# Replacements in a minibinder against a Theileria prefoldin subunit

The starting design is a 70-residue minibinder that rests two helices against a prefoldin subunit from Theileria. All structures and binding changes here come from a computational model, and none is measured.

Target: MEDLINEINSLREKHREQTIVHSQLLTQQNESTAALNEIKLVEDDTKIFKATGPILTSQTKEDAVSTISKRLEYINTEIETVDKSITTLQSKIEEKCKKLEALKAKNTPTVPAST

Starting design: SLEDLKKRKEYLEKVYEHAIEEYNELAANPNANSPEARQILEEYRLIIDVFFPAIHQLEKKIRKLEKEEQ

On the binder's first helix, Arg8 forms a salt bridge with target Glu38, and Leu12 packs against the same glutamate. Tyr11 lies on target Ala34, while Val15 and His18 meet target Glu31, the histidine adding a hydrogen bond. On the second helix, Glu43 pairs with target Arg71, and Leu46, Val50 and Phe51 present a nonpolar face to the target. Throughout, residues belong to the binder unless marked as the target's.

1. The first variant has glutamine in place of Arg45, a second-helix residue with no lasting target contact. Predicted binding is essentially unchanged, and the starting design stays. Glutamine finds no steady partner either, so the charge here seems to matter little in this pose.

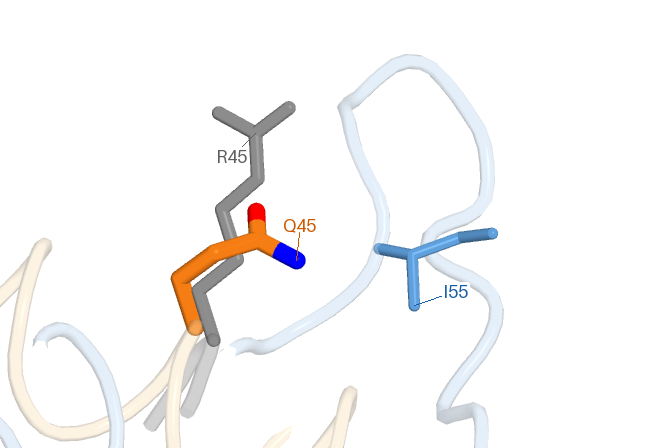
Glutamine in place of Arg45 near target Ile55, with the old side chain gray, the new one orange and the target's residues blue. Throughout, dashed lines are the polar contacts of just the one model drawn; some don't hold up in repeat predictions, and the text doesn't count them.

2. Lysine in place of Tyr11 comes with leucine in place of Arg45. The tyrosine rests on target Ala34, while the arginine has no regular partner. This variant greatly underperforms in silico and is dropped. The model cannot place it reliably. Losing the aromatic ring is a plausible cause, but the replacements cannot be judged separately.

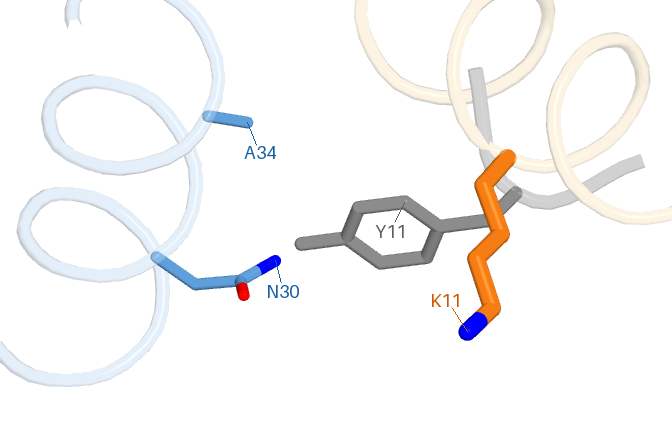
Lysine in place of Tyr11, with target Asn30 and Ala34.

3. Serine goes in place of His18, which packs against target Glu31 and hydrogen-bonds to it. The replacement is predicted to improve binding and is carried forward. Serine keeps the hydrogen bond, and the binder shifts: Tyr11 now bonds to target Asn30 and the Ala19 backbone to target Glu31, although Glu22 comes near that glutamate's like charge. The smaller side chain probably lets the helix settle more favorably.

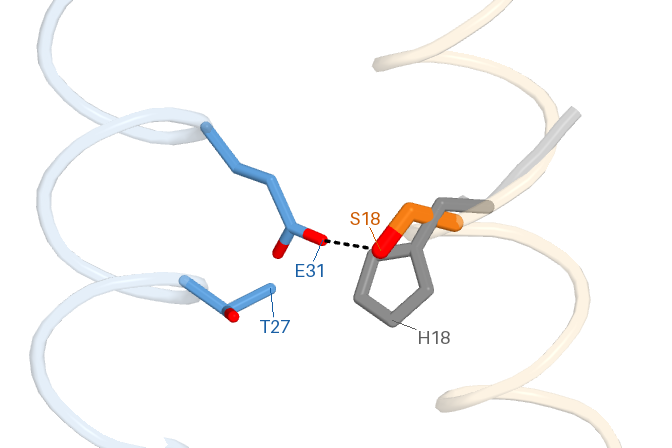
Serine in place of His18, with target Thr27 and Glu31.

4. Next is aspartate in place of Phe51, whose ring covers target Ala34, Ala35 and Glu38. Predicted binding is sharply reduced, so phenylalanine stays. No dependable pose emerges, likely because a carboxylate is costly to bury against alanines and is repelled by the nearby glutamate.

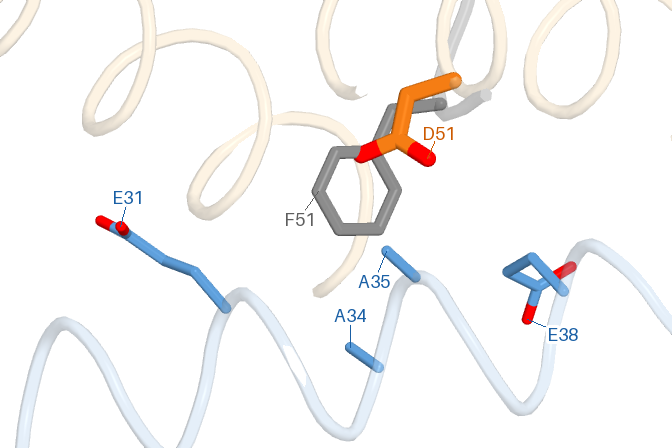
Aspartate in place of Phe51, overlaid on the earlier pose, with target Glu31, Ala34, Ala35 and Glu38.

5. Arginine in place of Lys7 alters a first-helix position that makes no sustained contact. The variant performs about the same in silico and is not kept. Arginine also stays clear of the target, as one might expect of a similar side chain outside the interface.

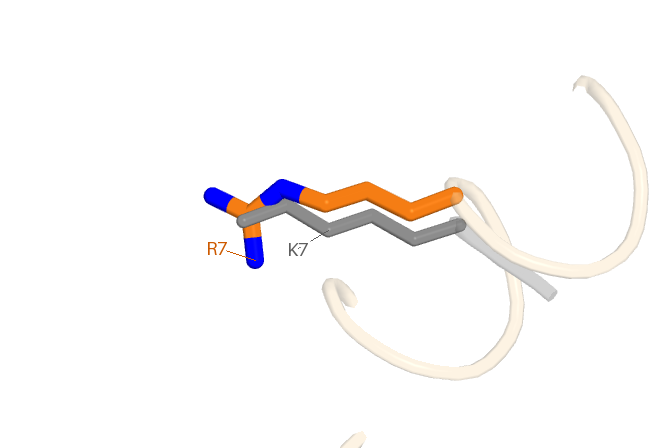
Arginine in place of Lys7, with no target residue near enough to draw.

6. This variant has phenylalanine in place of Tyr11, which hydrogen-bonds to target Asn30 and lies on target Ala34. It is predicted to weaken binding, and tyrosine is retained. The new ring still meets the alanine but has no hydroxyl to offer the asparagine, suggesting that the hydrogen bond contributes.

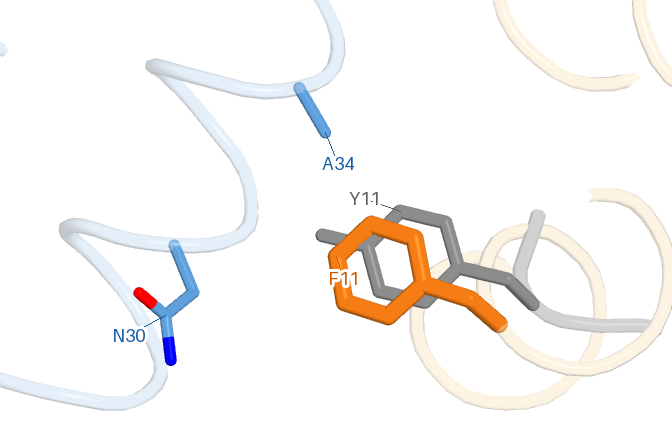
Phenylalanine in place of Tyr11, with target Asn30 and Ala34.

7. Threonine goes in place of Arg8, the salt-bridge partner of target Glu38. The modelled interface deteriorates severely, and the replacement is discarded. The binder's placement becomes uncertain. Short and neutral, threonine cannot reproduce the charge pair, which may anchor this end of the first helix.

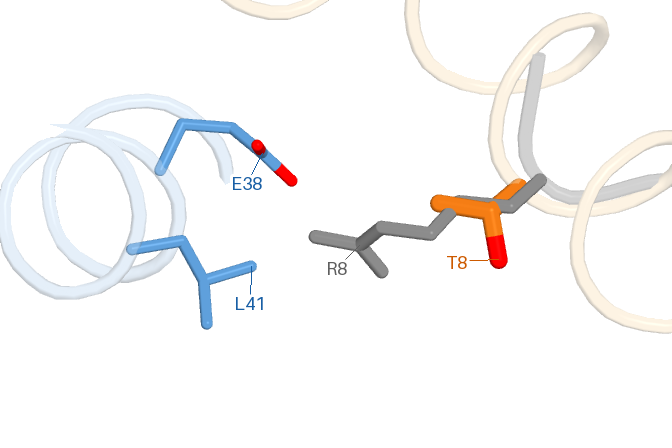
Threonine in place of Arg8, overlaid on the earlier pose, with target Glu38 and Leu41.

8. Arginine in place of Tyr44 is paired with histidine in place of Arg45. Tyr44 only grazes target Gln28, Glu31 and Arg71, and Arg45 has no stable contact. Predicted binding stays about level, and neither is adopted. In a shifted pose, Arg44 forms a salt bridge with target Glu31, while His45 bonds to the backbone of target Phe49 and packs against target Lys50 and Ala51. Glu36 and Ile40 also gain contacts, but Tyr11, Ser18 and Ala19 lose their hydrogen bonds to the target. Gains on one helix appear to cancel losses on the other.

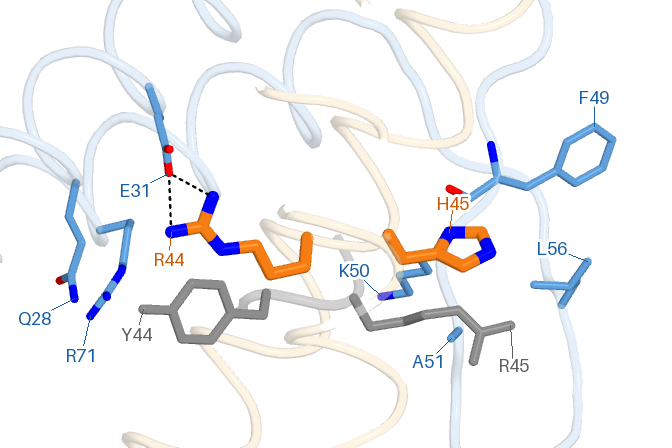
Arginine in place of Tyr44 and histidine in place of Arg45, with target Gln28, Glu31, Phe49, Lys50, Ala51 and Arg71.

9. Glutamate in place of Leu46 changes a side chain nestled against target Ala64, Thr67 and Ile68. This is predicted to impair binding greatly, so leucine stays. The model finds no convincing arrangement, probably because this largely nonpolar patch cannot compensate a charge for the water it loses.

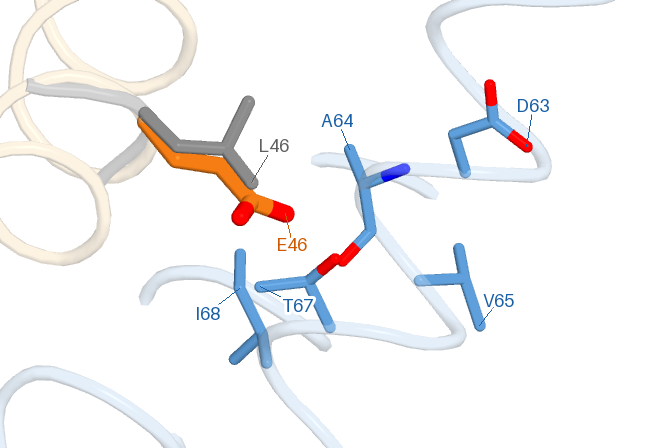
Glutamate in place of Leu46, overlaid on the earlier pose, with target Ala64, Thr67 and Ile68.

10. Tyrosine is tried in place of Phe51, which sits over target Ala34, Ala35 and Glu38. It underperforms in silico by a wide margin and is set aside. There is no trustworthy pose to inspect, but the added hydroxyl may lack room or a suitable partner.

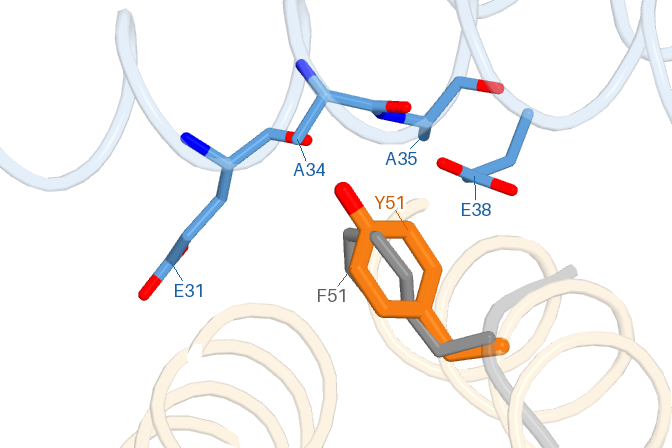
Tyrosine in place of Phe51, overlaid on the earlier pose, with target Glu31, Ala34, Ala35 and Glu38.

11. Leucine goes in place of Pro53, a second-helix residue touching Phe49 on a target strand. Predicted binding is improved, making this the best design so far. Leucine contacts target Thr46 instead, and the packing rearranges: Ile47 trades target Ile68 for Ser32, Phe51 trades target Glu38 for Glu31, and Val15 leaves target Glu31. These exchanges do not clearly explain the gain. Removing proline, which interrupts helical hydrogen bonding, may let the helix fit better.

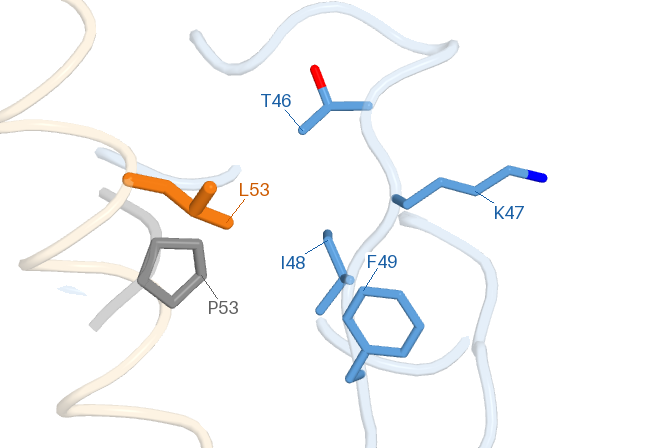
Leucine in place of Pro53, with target Thr46, Lys47, Ile48 and Phe49.

12. Valine in place of Tyr44 accompanies arginine in place of Gln57. The tyrosine now hydrogen-bonds to target Gln28, and the glutamine brushes target Leu41, Val42, Glu43 and Thr46. The modelled interface improves, and both are kept. Val44 only skims target Arg71, as Arg57 does target Leu41. Elsewhere, Glu22 gains a salt bridge to target Arg71 and Glu42 a hydrogen bond to target Thr52, while Leu53 leaves target Thr46. The benefit may be indirect and cannot be assigned to either replacement.

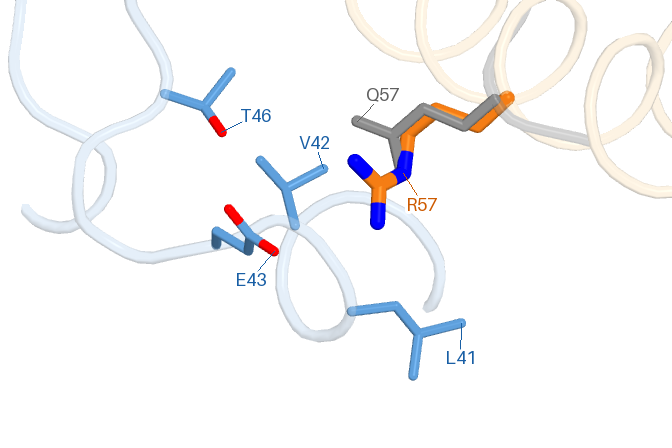
Arginine in place of Gln57, with target Leu41, Val42, Glu43 and Thr46.

13. Alanine in place of Asp4 affects the start of the first helix, where the aspartate has no persistent target partner. There is no appreciable change in predicted binding, and aspartate remains. Alanine is equally unengaged, presumably because the position lies too far from the target.

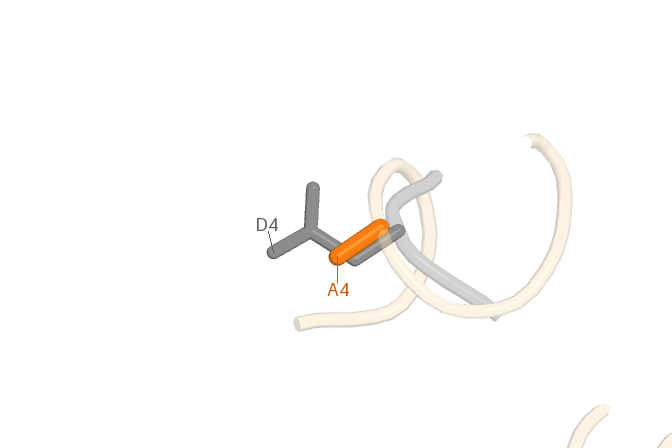
Alanine in place of Asp4, with no target residue near enough to draw.

14. This variant combines threonine in place of Glu22 with leucine in place of Phe51. Glu22 packs against target Gln28 and pairs with target Arg71, close to the like charge of target Glu31. Phe51 covers target Glu31, Ala34 and Ala35. Together the replacements are predicted to strengthen binding, and both carry forward. Thr22 keeps the glutamine contact and hydrogen-bonds to target Glu31, against which Val15, Ser18 and Ala19 now pack. Leu51 still covers the alanines, though Glu42 loses its bond to target Thr52 and Glu43 its salt bridge to target Arg71. Relief of charge repulsion is a reasonable explanation, but the leucine could also contribute.

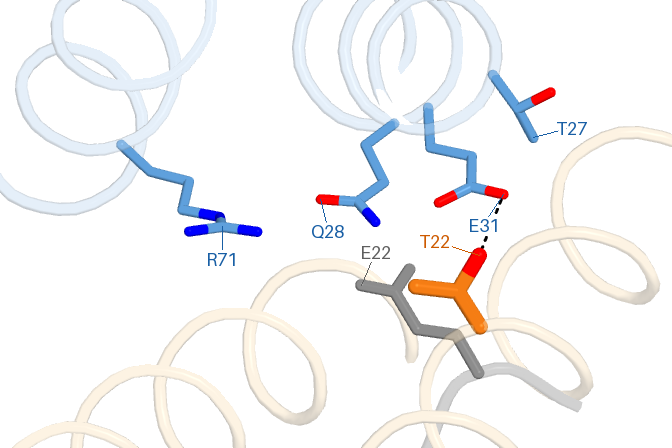
Threonine in place of Glu22, with target Thr27, Gln28, Glu31 and Arg71.

15. Aspartate goes in place of Val50, which sits against target Ala35 and Ile39. Predicted binding falls steeply, so valine is retained. The model settles on no reliable pose, consistent with the cost of pushing a charge into a hydrophobic contact.

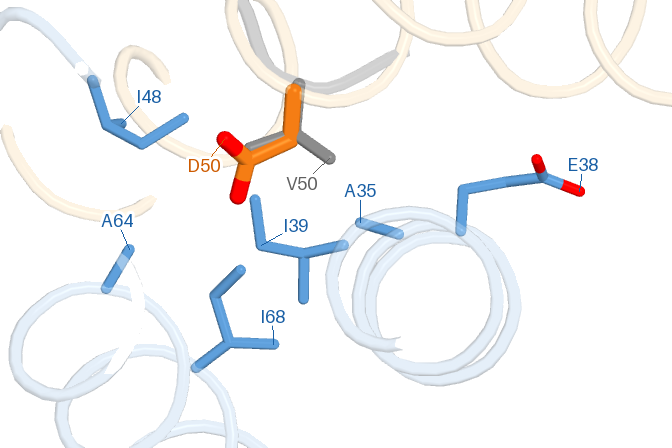
Aspartate in place of Val50, overlaid on the earlier pose, with target Ala35, Glu38, Ile39 and Ile48.

16. Lysine in place of Ala54 changes a residue packed against target Glu38. The variant heavily underperforms in silico and is dropped. Its binding geometry is unresolved. Although lysine could in principle pair with the glutamate, the space probably accommodates only a small side chain.

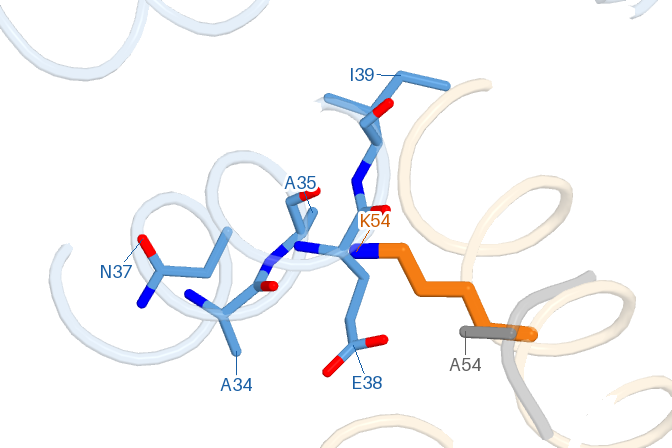
Lysine in place of Ala54, overlaid on the earlier pose, with target Ala34, Asn37 and Glu38.

17. Aspartate is tried in place of Leu51, which covers target Ala34 and Ala35. The modelled interface deteriorates greatly, and leucine stays. The binder moves so that Asp51 forms a salt bridge with target Arg71, while Arg45 loses its contact with target Ala51 and Arg57 with target Val42. The new charge pair apparently cannot repay the lost packing.

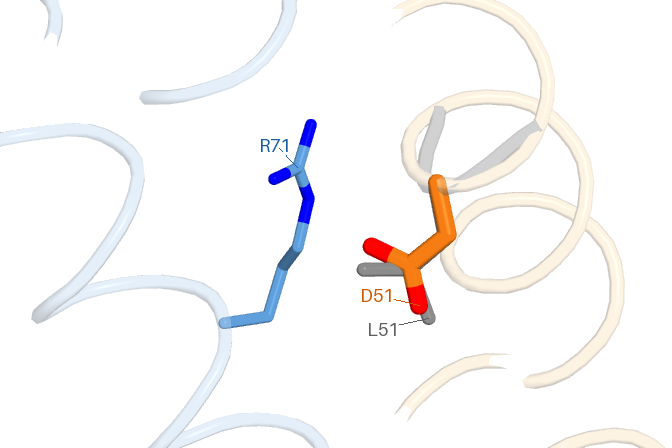
Aspartate in place of Leu51 beside target Arg71, with the old binder overlaid on the new pose.

18. Lysine in place of Tyr11 comes with tyrosine in place of Leu51. Tyr11 hydrogen-bonds to target Asn30, and Leu51 rests on target Ala34 and Ala35. The pair is predicted to impair binding severely and is not kept. No credible pose results. Tyrosine at position 51 was damaging alone in variant 10, so it may suffice here, while the lysine's share is unknown.

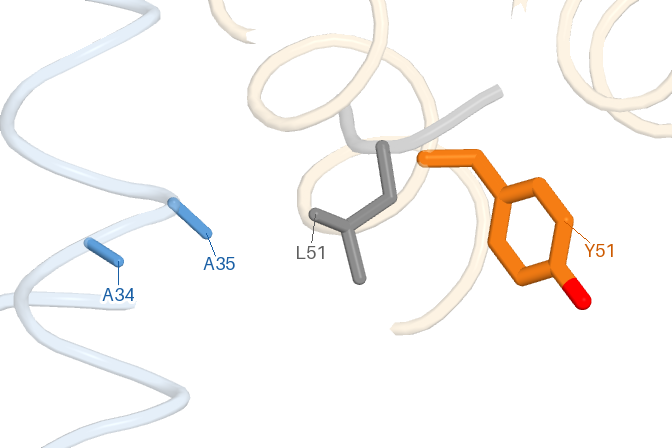
Tyrosine in place of Leu51, with target Ala34 and Ala35.

The best design overall is variant 14: SLEDLKKRKEYLEKVYESAIETYNELAANPNANSPEARQILEEVRLIIDVLFLAIHRLEKKIRKLEKEEQ

It carries serine in place of His18, threonine in place of Glu22, valine in place of Tyr44, leucine in place of both Phe51 and Pro53, and arginine in place of Gln57. It far outperforms the starting design in silico, and its interface is modelled with confidence.

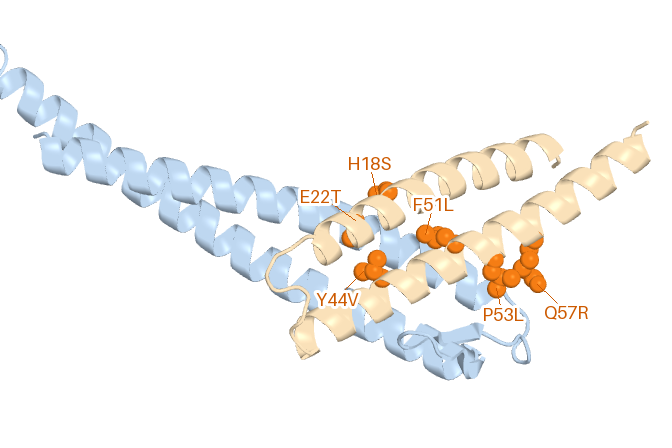
The final complex, with the target pale blue, the binder pale orange and the side chains that differ from the start as orange spheres.

On the first helix, the predictions favor polar partners for the target's exposed side chains: arginine at position 8 for target Glu38, tyrosine at 11 for target Asn30, and small hydroxyl residues at 18 and probably 22 for target Glu31. Leu12, Val15 and Ala19 supply packing around those glutamates.

On the second helix, they favor nonpolar side chains: Leu46 against target Ala64, Thr67 and Ile68, then Ile47, Val50 and leucine or phenylalanine at 51 around target Ala35, with a small alanine at 54. Leucine is preferred to proline at 53, while the replacements at 4 and 7, and glutamine at 45, make little difference. The predictions argue against acidic residues at 46, 50 and 51, tyrosine at 51, lysine at 54, and giving up either the Arg8 salt bridge or the Tyr11 hydroxyl.